# Side-chain replacements in an antibody Fv modelled against pyridoxamine 5'-phosphate oxidase

The starting design was an antibody Fv modelled on pyridoxamine 5'-phosphate oxidase from Nitrososphaerota, which it met with all three heavy-chain CDR loops and CDR-L1. Every structure, and every judgment that a replacement strengthened, weakened or preserved binding, was computed rather than measured.

Target sequence: MHKVRFLKKQKILHLATIDSKGMPHLVPVWYKYIGKKFYIGTNTKTSKAKNIAKNNKICFCVDAGVWSPIDGMMGTGRAKLIRDNYKVKKIAGQILLRYFKTLKGKSAKQLLDQTNCVIEITPLKVTSWHY

Starting design: VH: EVQLVQSGAEVKKPGSSVKVSCKASGYTFRIFYISWVRQAPGQGLEWMGVISLLVDSTNYAQKFQGRVTITADESTSTAYMELSSLRSEDTAVYYCARKIFGWEFNQTYWGQGTLVTVSS VL: NFMLTQPHSVSESPGKTVTISCTRSSGSISIYYVQWYQQRPGSAPTTVIYENNKRASGVPDRFSGSIDSSSNSASLTISGLKTEDEADYYCQSTDGGVTGWVFGGGTKLTVL

Predicted structure:
């Protein structure tokens, strides 16, 4: 499996974060894979952002479903919050262009306006499968 | 503001099929997850399945596997649910519901519902 | 597979507070988001709470949602009850993220 091609094709990453009580929180997210890192646009008010602010250990999974070929990648990583407004808007725009044809539409503008934080994930242990 | 507009009420005989449509407004149809949910008279909500053009997937509740087919046409921004081999217990209001997953503040929006009556 | 269990009905007087529970039978309530829907007779459901505790657009701040990992449950709390709050309420969660929706059985709220 060509890992970079797979990650550029898939649309959903499942992100696990750890809350203040040590319990997992799992959320599907849009992402972009750039320079061996994952980037996720978010808001500081969300559980995932609050969890990462206190505990930067994360787990992720990207998969192509349950039909043959069954492809996927999962791993552990460390998360970092980017809060610089210029960087956040630039990176979030690049992420959103994987899902929208343009950022000029009302829906894309609303999501971008609600975005004040980017999660940068550095993968540590990565496992892939191809069946 | 996104609206989901469903096709009109239908009366069907047992053994036949019904196909309900759900038209979404706006040009972002491809990023929606469109679920189908039904409600028999006096009963609760029951999930039937979902389609996503974003990830090219369709998933069905096990109860309906083999009888339900959910499709979508991006060019008309319309999702369809077809239920075959109808029985009287399939009499229900059928709703479409849409959600965007993967970004913040995504609430569910519902269609107005389509009554399907199955009677002999 | 899992179930979400709600009381069949609850009632309370105007101005008071009611809490509707939603208990998950297997798997942790905290892993996947919980939504709450309001349905008046003859109408489609509308979202009142999404992502555990976020109010949908236009929903008054007297509606709140929470989760409790120790009891494996979610709660919808409505304070300052008004007669217009009389409706059926459904919780909803998943075990597959965006797929595999499960609804609670519904709770009829009566405001007397």
């Amino acid at each position: 499996m060509h890992k970079v091609r797979f990650l550029k094709k898939q649309k959903i990453l499942h992100l696990a974060t750890i809350d203040s009580k040590g319990m997992p929180h799992l959320v599907p997210v849009w992402y972009k894979y750039i320079g061996k890192k994952f980037y996720i646009g978010t808001n500081t008010k969300t559980s995932k952002a609050k969890n990462i602010a206190k505990n930067n250990k994360i787990c992720f999974c990207v998969d192509a479903g349950v039909w043959s070929p069954i492809d996927g990648m999962m791993g552990t990583g460390r998360a970092k919050l980017i809060r610089d407004n210029y960087k956040v808007k630039k990176i979030a725009g690049q992420i959103l262009l994987r899902y929208f044809k343009t950022l000029k539409g009302k829906s894309a503008k609303q999501l971008l306006d609600q975005t004040n934080c980017v999660i940068e994930i550095t993968p540590l242990k990565v496992t892939s499968w191809h069946y | 503001e996104v609206q989901l507009v469903q096709s009109g009420a239908e009366v069907k005989k047992p053994g036949s099929s019904v196909k309900v449509s759900c038209k979404a407004s706006g040009y972002t149809f491809r990023i929606f997850y469109i679920s189908w949910v039904r409600q028999a008279p006096g009963q609760g909500l029951e999930w039937m399945g979902v389609i996503s053009l974003l990830v090219d997937s369709t998933n069905y509740a096990q109860k309906f596997q083999g009888r339900v087919t959910i499709t979508a046409d991006e060019s008309t921004s319309t999702a369809y649910m077809e239920l075959s081999s109808l029985r009287s217990e399939d009499t229900a209001v059928y709703y479409c519901a849409r959600k965007i997953f993967g970004w913040e503040f995504n609430q569910t929006y519902w269609g107005q519902g389509t009554l399907v009556t199955v009677s002999s | 597979n899992f179930m979400l269990t709600q009381p069949h009905s609850v009632s309370e007087s105007p101005g008071k507070t009611v809490t509707i529970s939603c208990t998950r039978s297997s798997g942790s309530i905290s892993i996947y988001y919980v939504q709450w829907y309001q349905q008046r007779p003859g109408s489609a459901p509308t979202t009142v709470i999404y992502e555990n505790n976020k109010r949908a657009s236009g929903v008054p701040d007297r509606f709140s949602g929470s989760i409790d990992s120790s009891s494996n449950s979610a709660s919808l709390t409505i304070s300052g009850l008004k007669t217009e709050d009389e409706a059926d309420y459904y919780c909803q969660s998943t075990d597959g993220g965006v797929t595999g929706w499960v609804f609670g059985g519904g709770t009829k709220l009566t405001v007397l």

Numbering is sequential along each chain and follows no antibody scheme. Antibody residues are marked heavy or light, and unmarked residues belong to the target.

CDR-H3 formed the center of the interface. Heavy I100 lay against W30 and heavy F101 against P28, while the backbones of heavy F101 and heavy G102 hydrogen-bonded to W30. Heavy W103 sat among W30, G41, A92, I95, L96, L111 and T115, with hydrogen bonds to T115 and the L111 backbone. Heavy E104 engaged T42, T46 and K48, and heavy F105 rested on N43 and Q114.

Around this center, heavy T28 touched F100 and S107, heavy I31 met W30, Y99 and F100, and heavy L54 met K11 and Y99. Light I31, light Y32 and light Y33 lined the target strand from H25 to V27. Each mutant was compared with the template, the best design up to that point.

## Heavy G102V

The predicted interaction between the target and the heavy G102V mutant suffered greatly. The glycine, in CDR-H3, had shared a main-chain hydrogen bond with W30, and with valine the Fv could not be placed reliably. A branched side chain probably hindered the close approach of the two backbones. The template was kept.

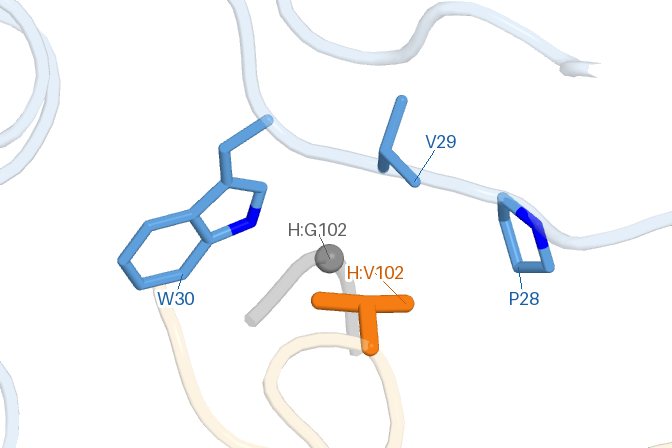
Heavy G102V beside P28, V29 and W30, with the old side chain in gray, the new one in orange and target residues in blue. Throughout, dashed lines are the polar contacts of just the one model drawn; the text counts only contacts that most of the models share.

## Heavy I31W

The effect of heavy I31W on predicted binding was strongly detrimental. In CDR-H1, the isoleucine had fitted against the aromatic cluster of W30, Y99 and F100. The mutant gave no dependable model of the complex, suggesting that the indole, although hydrophobic, was too large for the site.

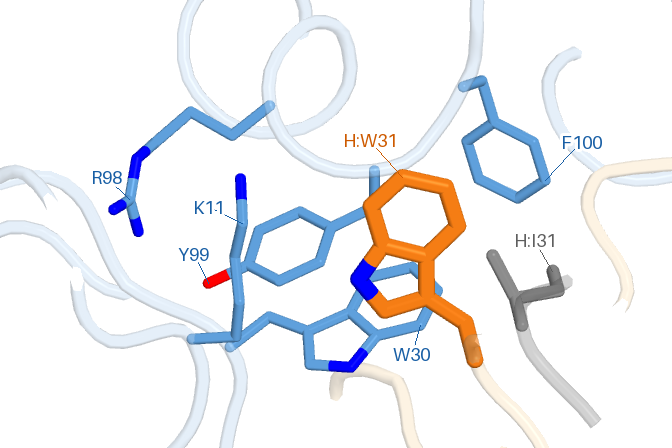
Heavy I31W with target residues W30, Y99 and F100.

## Heavy L54K

Relative to the template, heavy L54K was predicted to make the Fv a far poorer binder. This CDR-H2 leucine had rested on K11 and Y99. The mutant's position on the target was uncertain, but placing a positive charge near K11 plausibly exchanged nonpolar contact for repulsion.

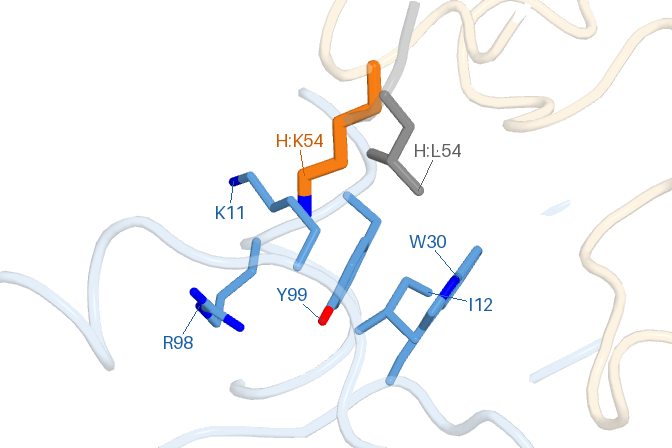
Heavy L54K, superimposed on the template's pose, near K11, R98 and Y99.

## Heavy F105Q

In the heavy F105Q mutant, modelled recognition of the target was essentially intact. The glutamine stayed against Q114 but no longer reached N43, and neighboring heavy E104 lost its contact with T46. An amide may have been an adequate partner for this polar surface. With no clear gain, the template kept phenylalanine.

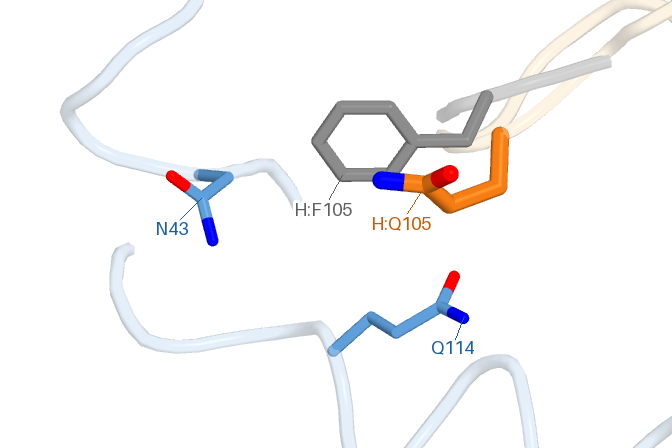
Heavy F105Q next to N43 and Q114.

## Light Y33G

The computed interaction with the target suffered in the light Y33G mutant. The tyrosine had covered H25 and V27, and without it the binding mode was poorly defined. Glycine removed the ring behind those contacts and may also have loosened CDR-L1.

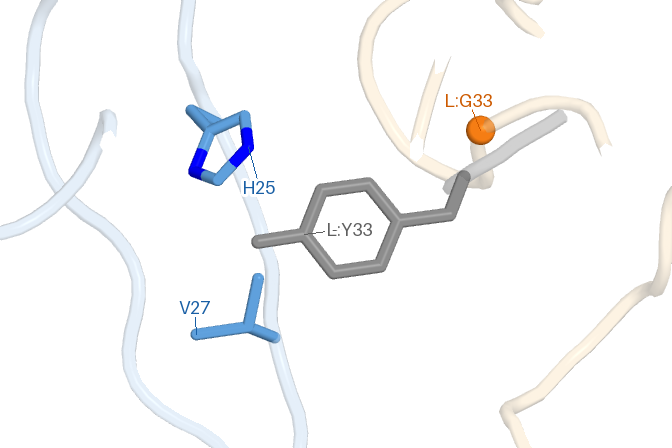
Light Y33G with H25 and V27.

## Light S30D

Light S30D had a detrimental effect on predicted binding. This CDR-L1 serine had only grazed M23, P24 and H25, and the mutant yielded no trustworthy complex. Such faint contacts did not explain the loss.

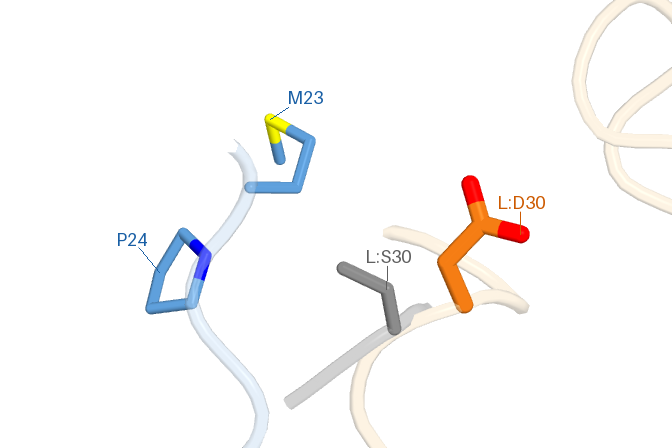
Light S30D near M23 and P24.

## Heavy I100L

Heavy I100L made the Fv a better predicted binder than the template. Whereas isoleucine had touched only W30, leucine reached both W30 and the helix residue L111. Moving the branch point one carbon outward may have improved the fit to this hydrophobic surface without adding bulk. The mutant became the template.

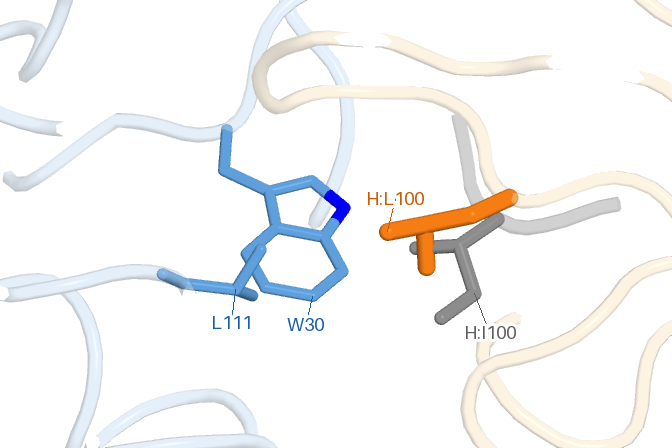
Heavy I100L with W30 and L111.

## Heavy L54Y

In the heavy L54Y mutant, predicted recognition of the target was far poorer. In the new template the leucine touched W30 as well as K11 and Y99, whereas tyrosine left the complex without a credible arrangement. Together with the lysine result, this suggested a site suited to a moderately sized aliphatic group and unsuited to longer, polar-tipped ones.

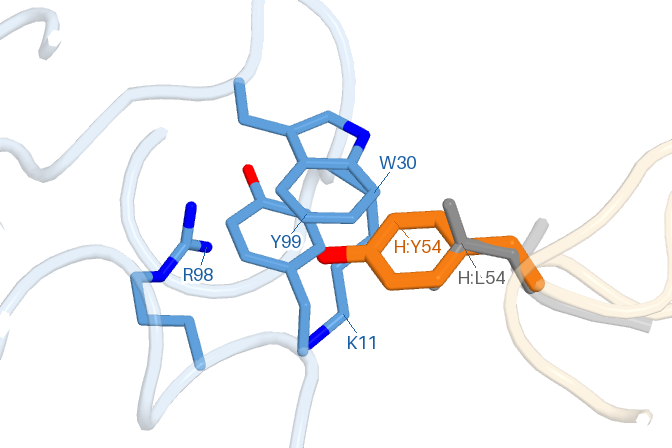
Heavy L54Y, overlaid on the template's pose, beside K11, W30 and Y99.

## Heavy E104D and light G100F

The modelled interaction with the target benefited when heavy E104D was combined with light G100F. Aspartate preserved the glutamate's hydrogen bond to T42 and salt bridge to K48, and added a contact with T46 and a backbone hydrogen bond to Q114. Light position 100, in CDR-L3, made no persistent target contact as either glycine or phenylalanine. Elsewhere, heavy I31 gained contact with Y99, heavy F105 with T46 and light V98 with P28, while heavy L100 lost L111.

The shorter acid may have seated CDR-H3 more closely, or the new ring may have acted indirectly, but neither replacement was tested alone. Both were carried into the template.

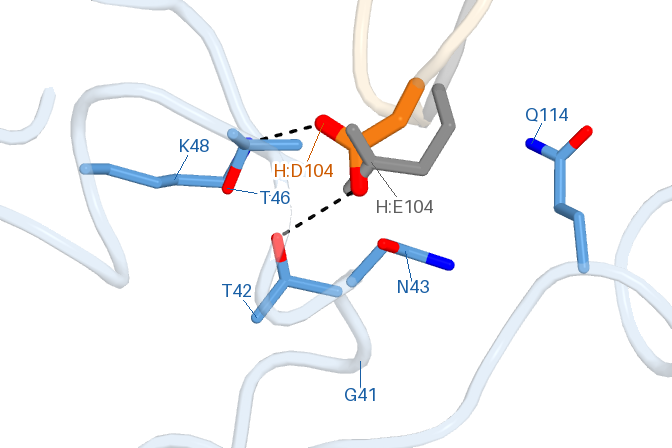
Heavy E104D among T42, T46, K48 and Q114.

## Heavy G102T

The computed effect of heavy G102T on binding was severely detrimental. In place of the glycine's backbone pairing, threonine hydrogen-bonded to W30 and lay against it, but heavy W103 lost its hydrogen bond to the L111 backbone. Making room for a side chain apparently disturbed the adjacent tryptophan, at a cost that the new contact did not repay.

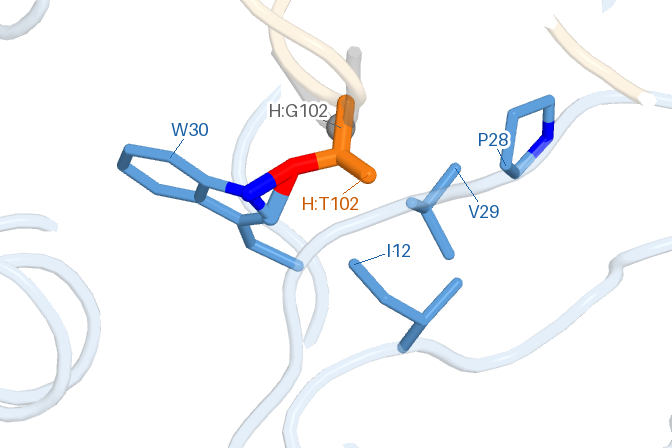
Heavy G102T with I12, P28, V29 and W30.

## Heavy G102L

Compared with the template, the heavy G102L mutant was predicted to be a much poorer binder. No reliable complex emerged to show whether the backbone bond to W30 survived. Because leucine branches farther out than valine or threonine, the difficulty seemed to extend beyond branching next to the main chain.

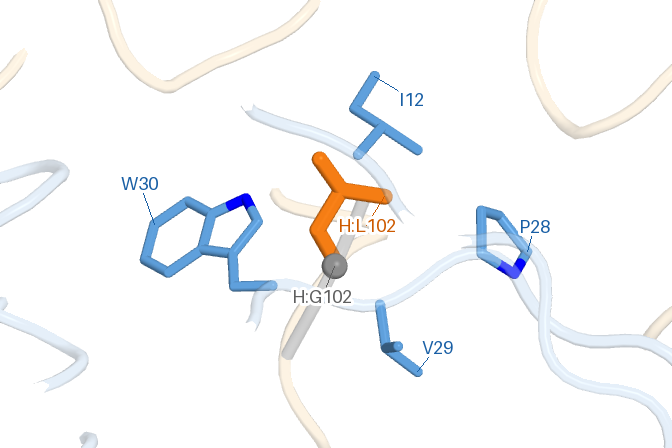
Heavy L102, from the G102L replacement, near I12, P28 and W30.

## Heavy I31W and heavy F105Y

With heavy I31W and heavy F105Y together, computed recognition of the target was much poorer. The isoleucine had contacted W30, Y99 and F100, and the phenylalanine N43, T46 and Q114, but neither new residue could be located with confidence. Heavy I31W had been damaging alone and could have accounted for the loss, leaving the effect of the tyrosine unknown.

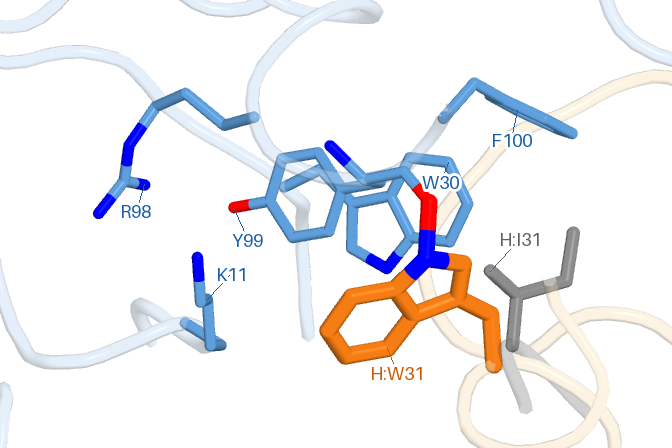
Heavy I31W in the double mutant, with W30, Y99 and F100.

## Heavy F105T

The predicted interaction between the target and the heavy F105T mutant suffered severely. Threonine touched and hydrogen-bonded to Q114 but gave up the ring's contacts with N43 and T46. Heavy T28 gained contact with S107, and heavy D104 a hydrogen bond to the N43 backbone, without offsetting the loss. Since glutamine had been tolerated in an earlier template, threonine's short, branched shape was a likelier cause than its polarity.

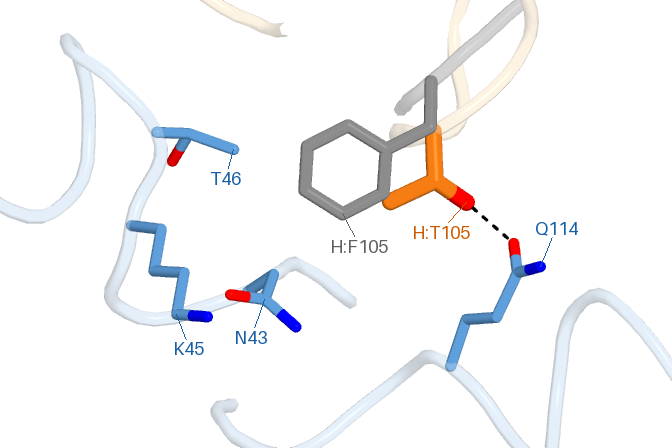
Heavy F105T beside N43, T46 and Q114.

## Heavy F105L

The effect of heavy F105L on modelled binding was unfavorable. Leucine retained N43 and Q114 but lost T46, while light K54 came to lie against K45 and hydrogen-bond to its backbone. The penalty was smaller than with threonine, consistent with leucine reproducing more of the ring's reach.

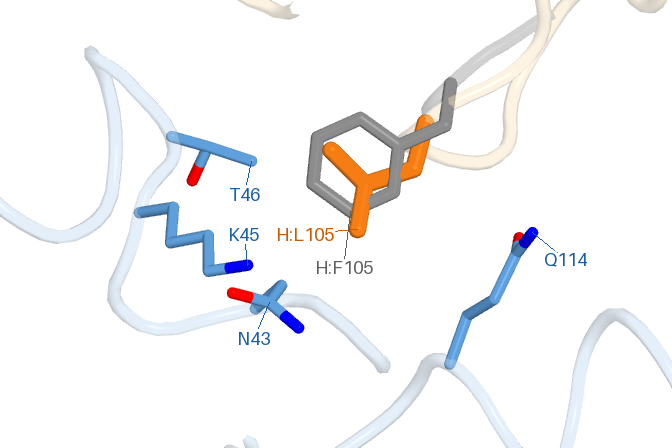
Heavy F105L with N43, K45, T46 and Q114.

## Heavy G102D

Relative to the template, heavy G102D made the Fv a far weaker predicted binder. Where glycine had paired with the W30 backbone, aspartate gave no well-defined complex. Burying a charge may have added to the cost, but uncharged replacements had also fared badly, pointing to a lack of room or a backbone conformation that favored glycine.

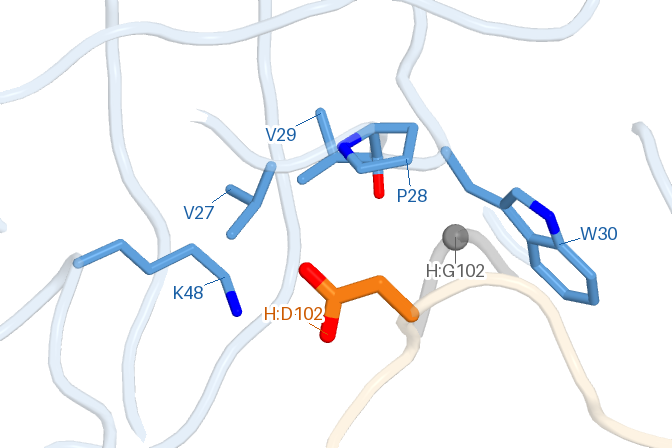
Heavy G102D near P28, V29, W30 and K48.

## Heavy I31T and heavy D104G

In the mutant carrying heavy I31T and heavy D104G, recognition of the target was predicted to be far poorer, and the Fv's placement was unresolved. Threonine offered less nonpolar surface to W30, Y99 and F100, and glycine removed the side chain that had engaged T42, T46 and K48. Either could have been costly, and their effects were not separated.

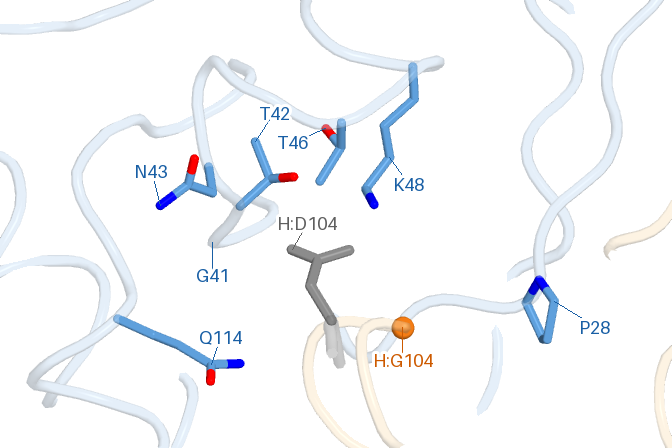
Heavy D104G, superimposed on the template's pose, with T42, T46, K48 and Q114.

## Heavy F101I

The computed interaction with the target benefited from heavy F101I. Like phenylalanine, isoleucine lay against P28 and hydrogen-bonded to W30 through its backbone. The unchanged contacts did not explain the gain, although a compact aliphatic group may have fitted the proline ring better. The replacement was retained.

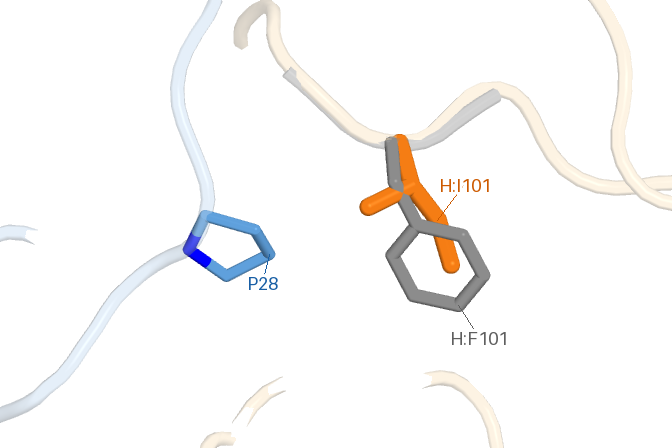
Heavy F101I against P28.

## Heavy I100L, F101I and E104D with light G100F

The best design of the series combined these four replacements. It was predicted to bind far better than the starting design, and its interface was modelled with confidence.

Final design: VH: EVQLVQSGAEVKKPGSSVKVSCKASGYTFRIFYISWVRQAPGQGLEWMGVISLLVDSTNYAQKFQGRVTITADESTSTAYMELSSLRSEDTAVYYCARKLIGWDFNQTYWGQGTLVTVSS VL: NFMLTQPHSVSESPGKTVTISCTRSSGSISIYYVQWYQQRPGSAPTTVIYENNKRASGVPDRFSGSIDSSSNSASLTISGLKTEDEADYYCQSTDGGVTFWVFGGGTKLTVL

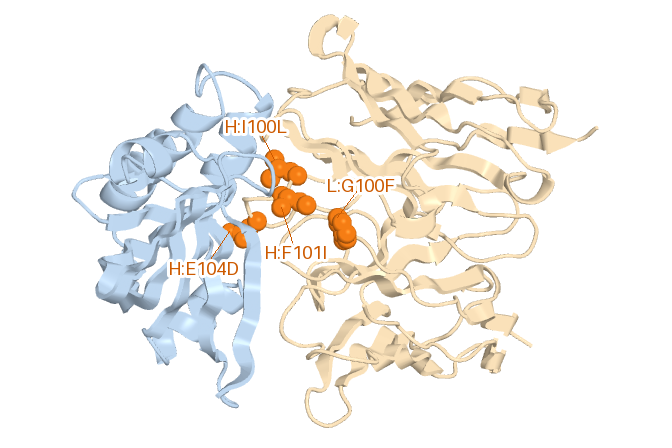
The whole final complex, with the target in pale blue, the Fv in pale orange and side chains that differ from the start as orange spheres.

The predictions favored a CDR-H3 lying close against W30, with leucine at heavy 100, isoleucine at heavy 101 over P28, and glycine at heavy 102 for backbone pairing. Heavy W103, which was never varied, occupied the largely hydrophobic site bounded by W30, I95, L96 and L111. On the adjoining polar surface, the preferred design presented aspartate at heavy 104 to T42 and K48, although its advantage over glutamate was seen only alongside light G100F. Phenylalanine at heavy 105 spanned N43, T46 and Q114, and only glutamine, in the starting background, matched it.

Around that loop, the models favored medium-sized aliphatic residues at heavy 31 and heavy 54 against the target's aromatic cluster, tyrosine at light 33 against H25, and serine over aspartate at light 30. They disfavored every side chain tried at heavy 102, tryptophan at heavy 31, lysine or tyrosine at heavy 54, threonine or leucine at heavy 105, and glycine at light 33.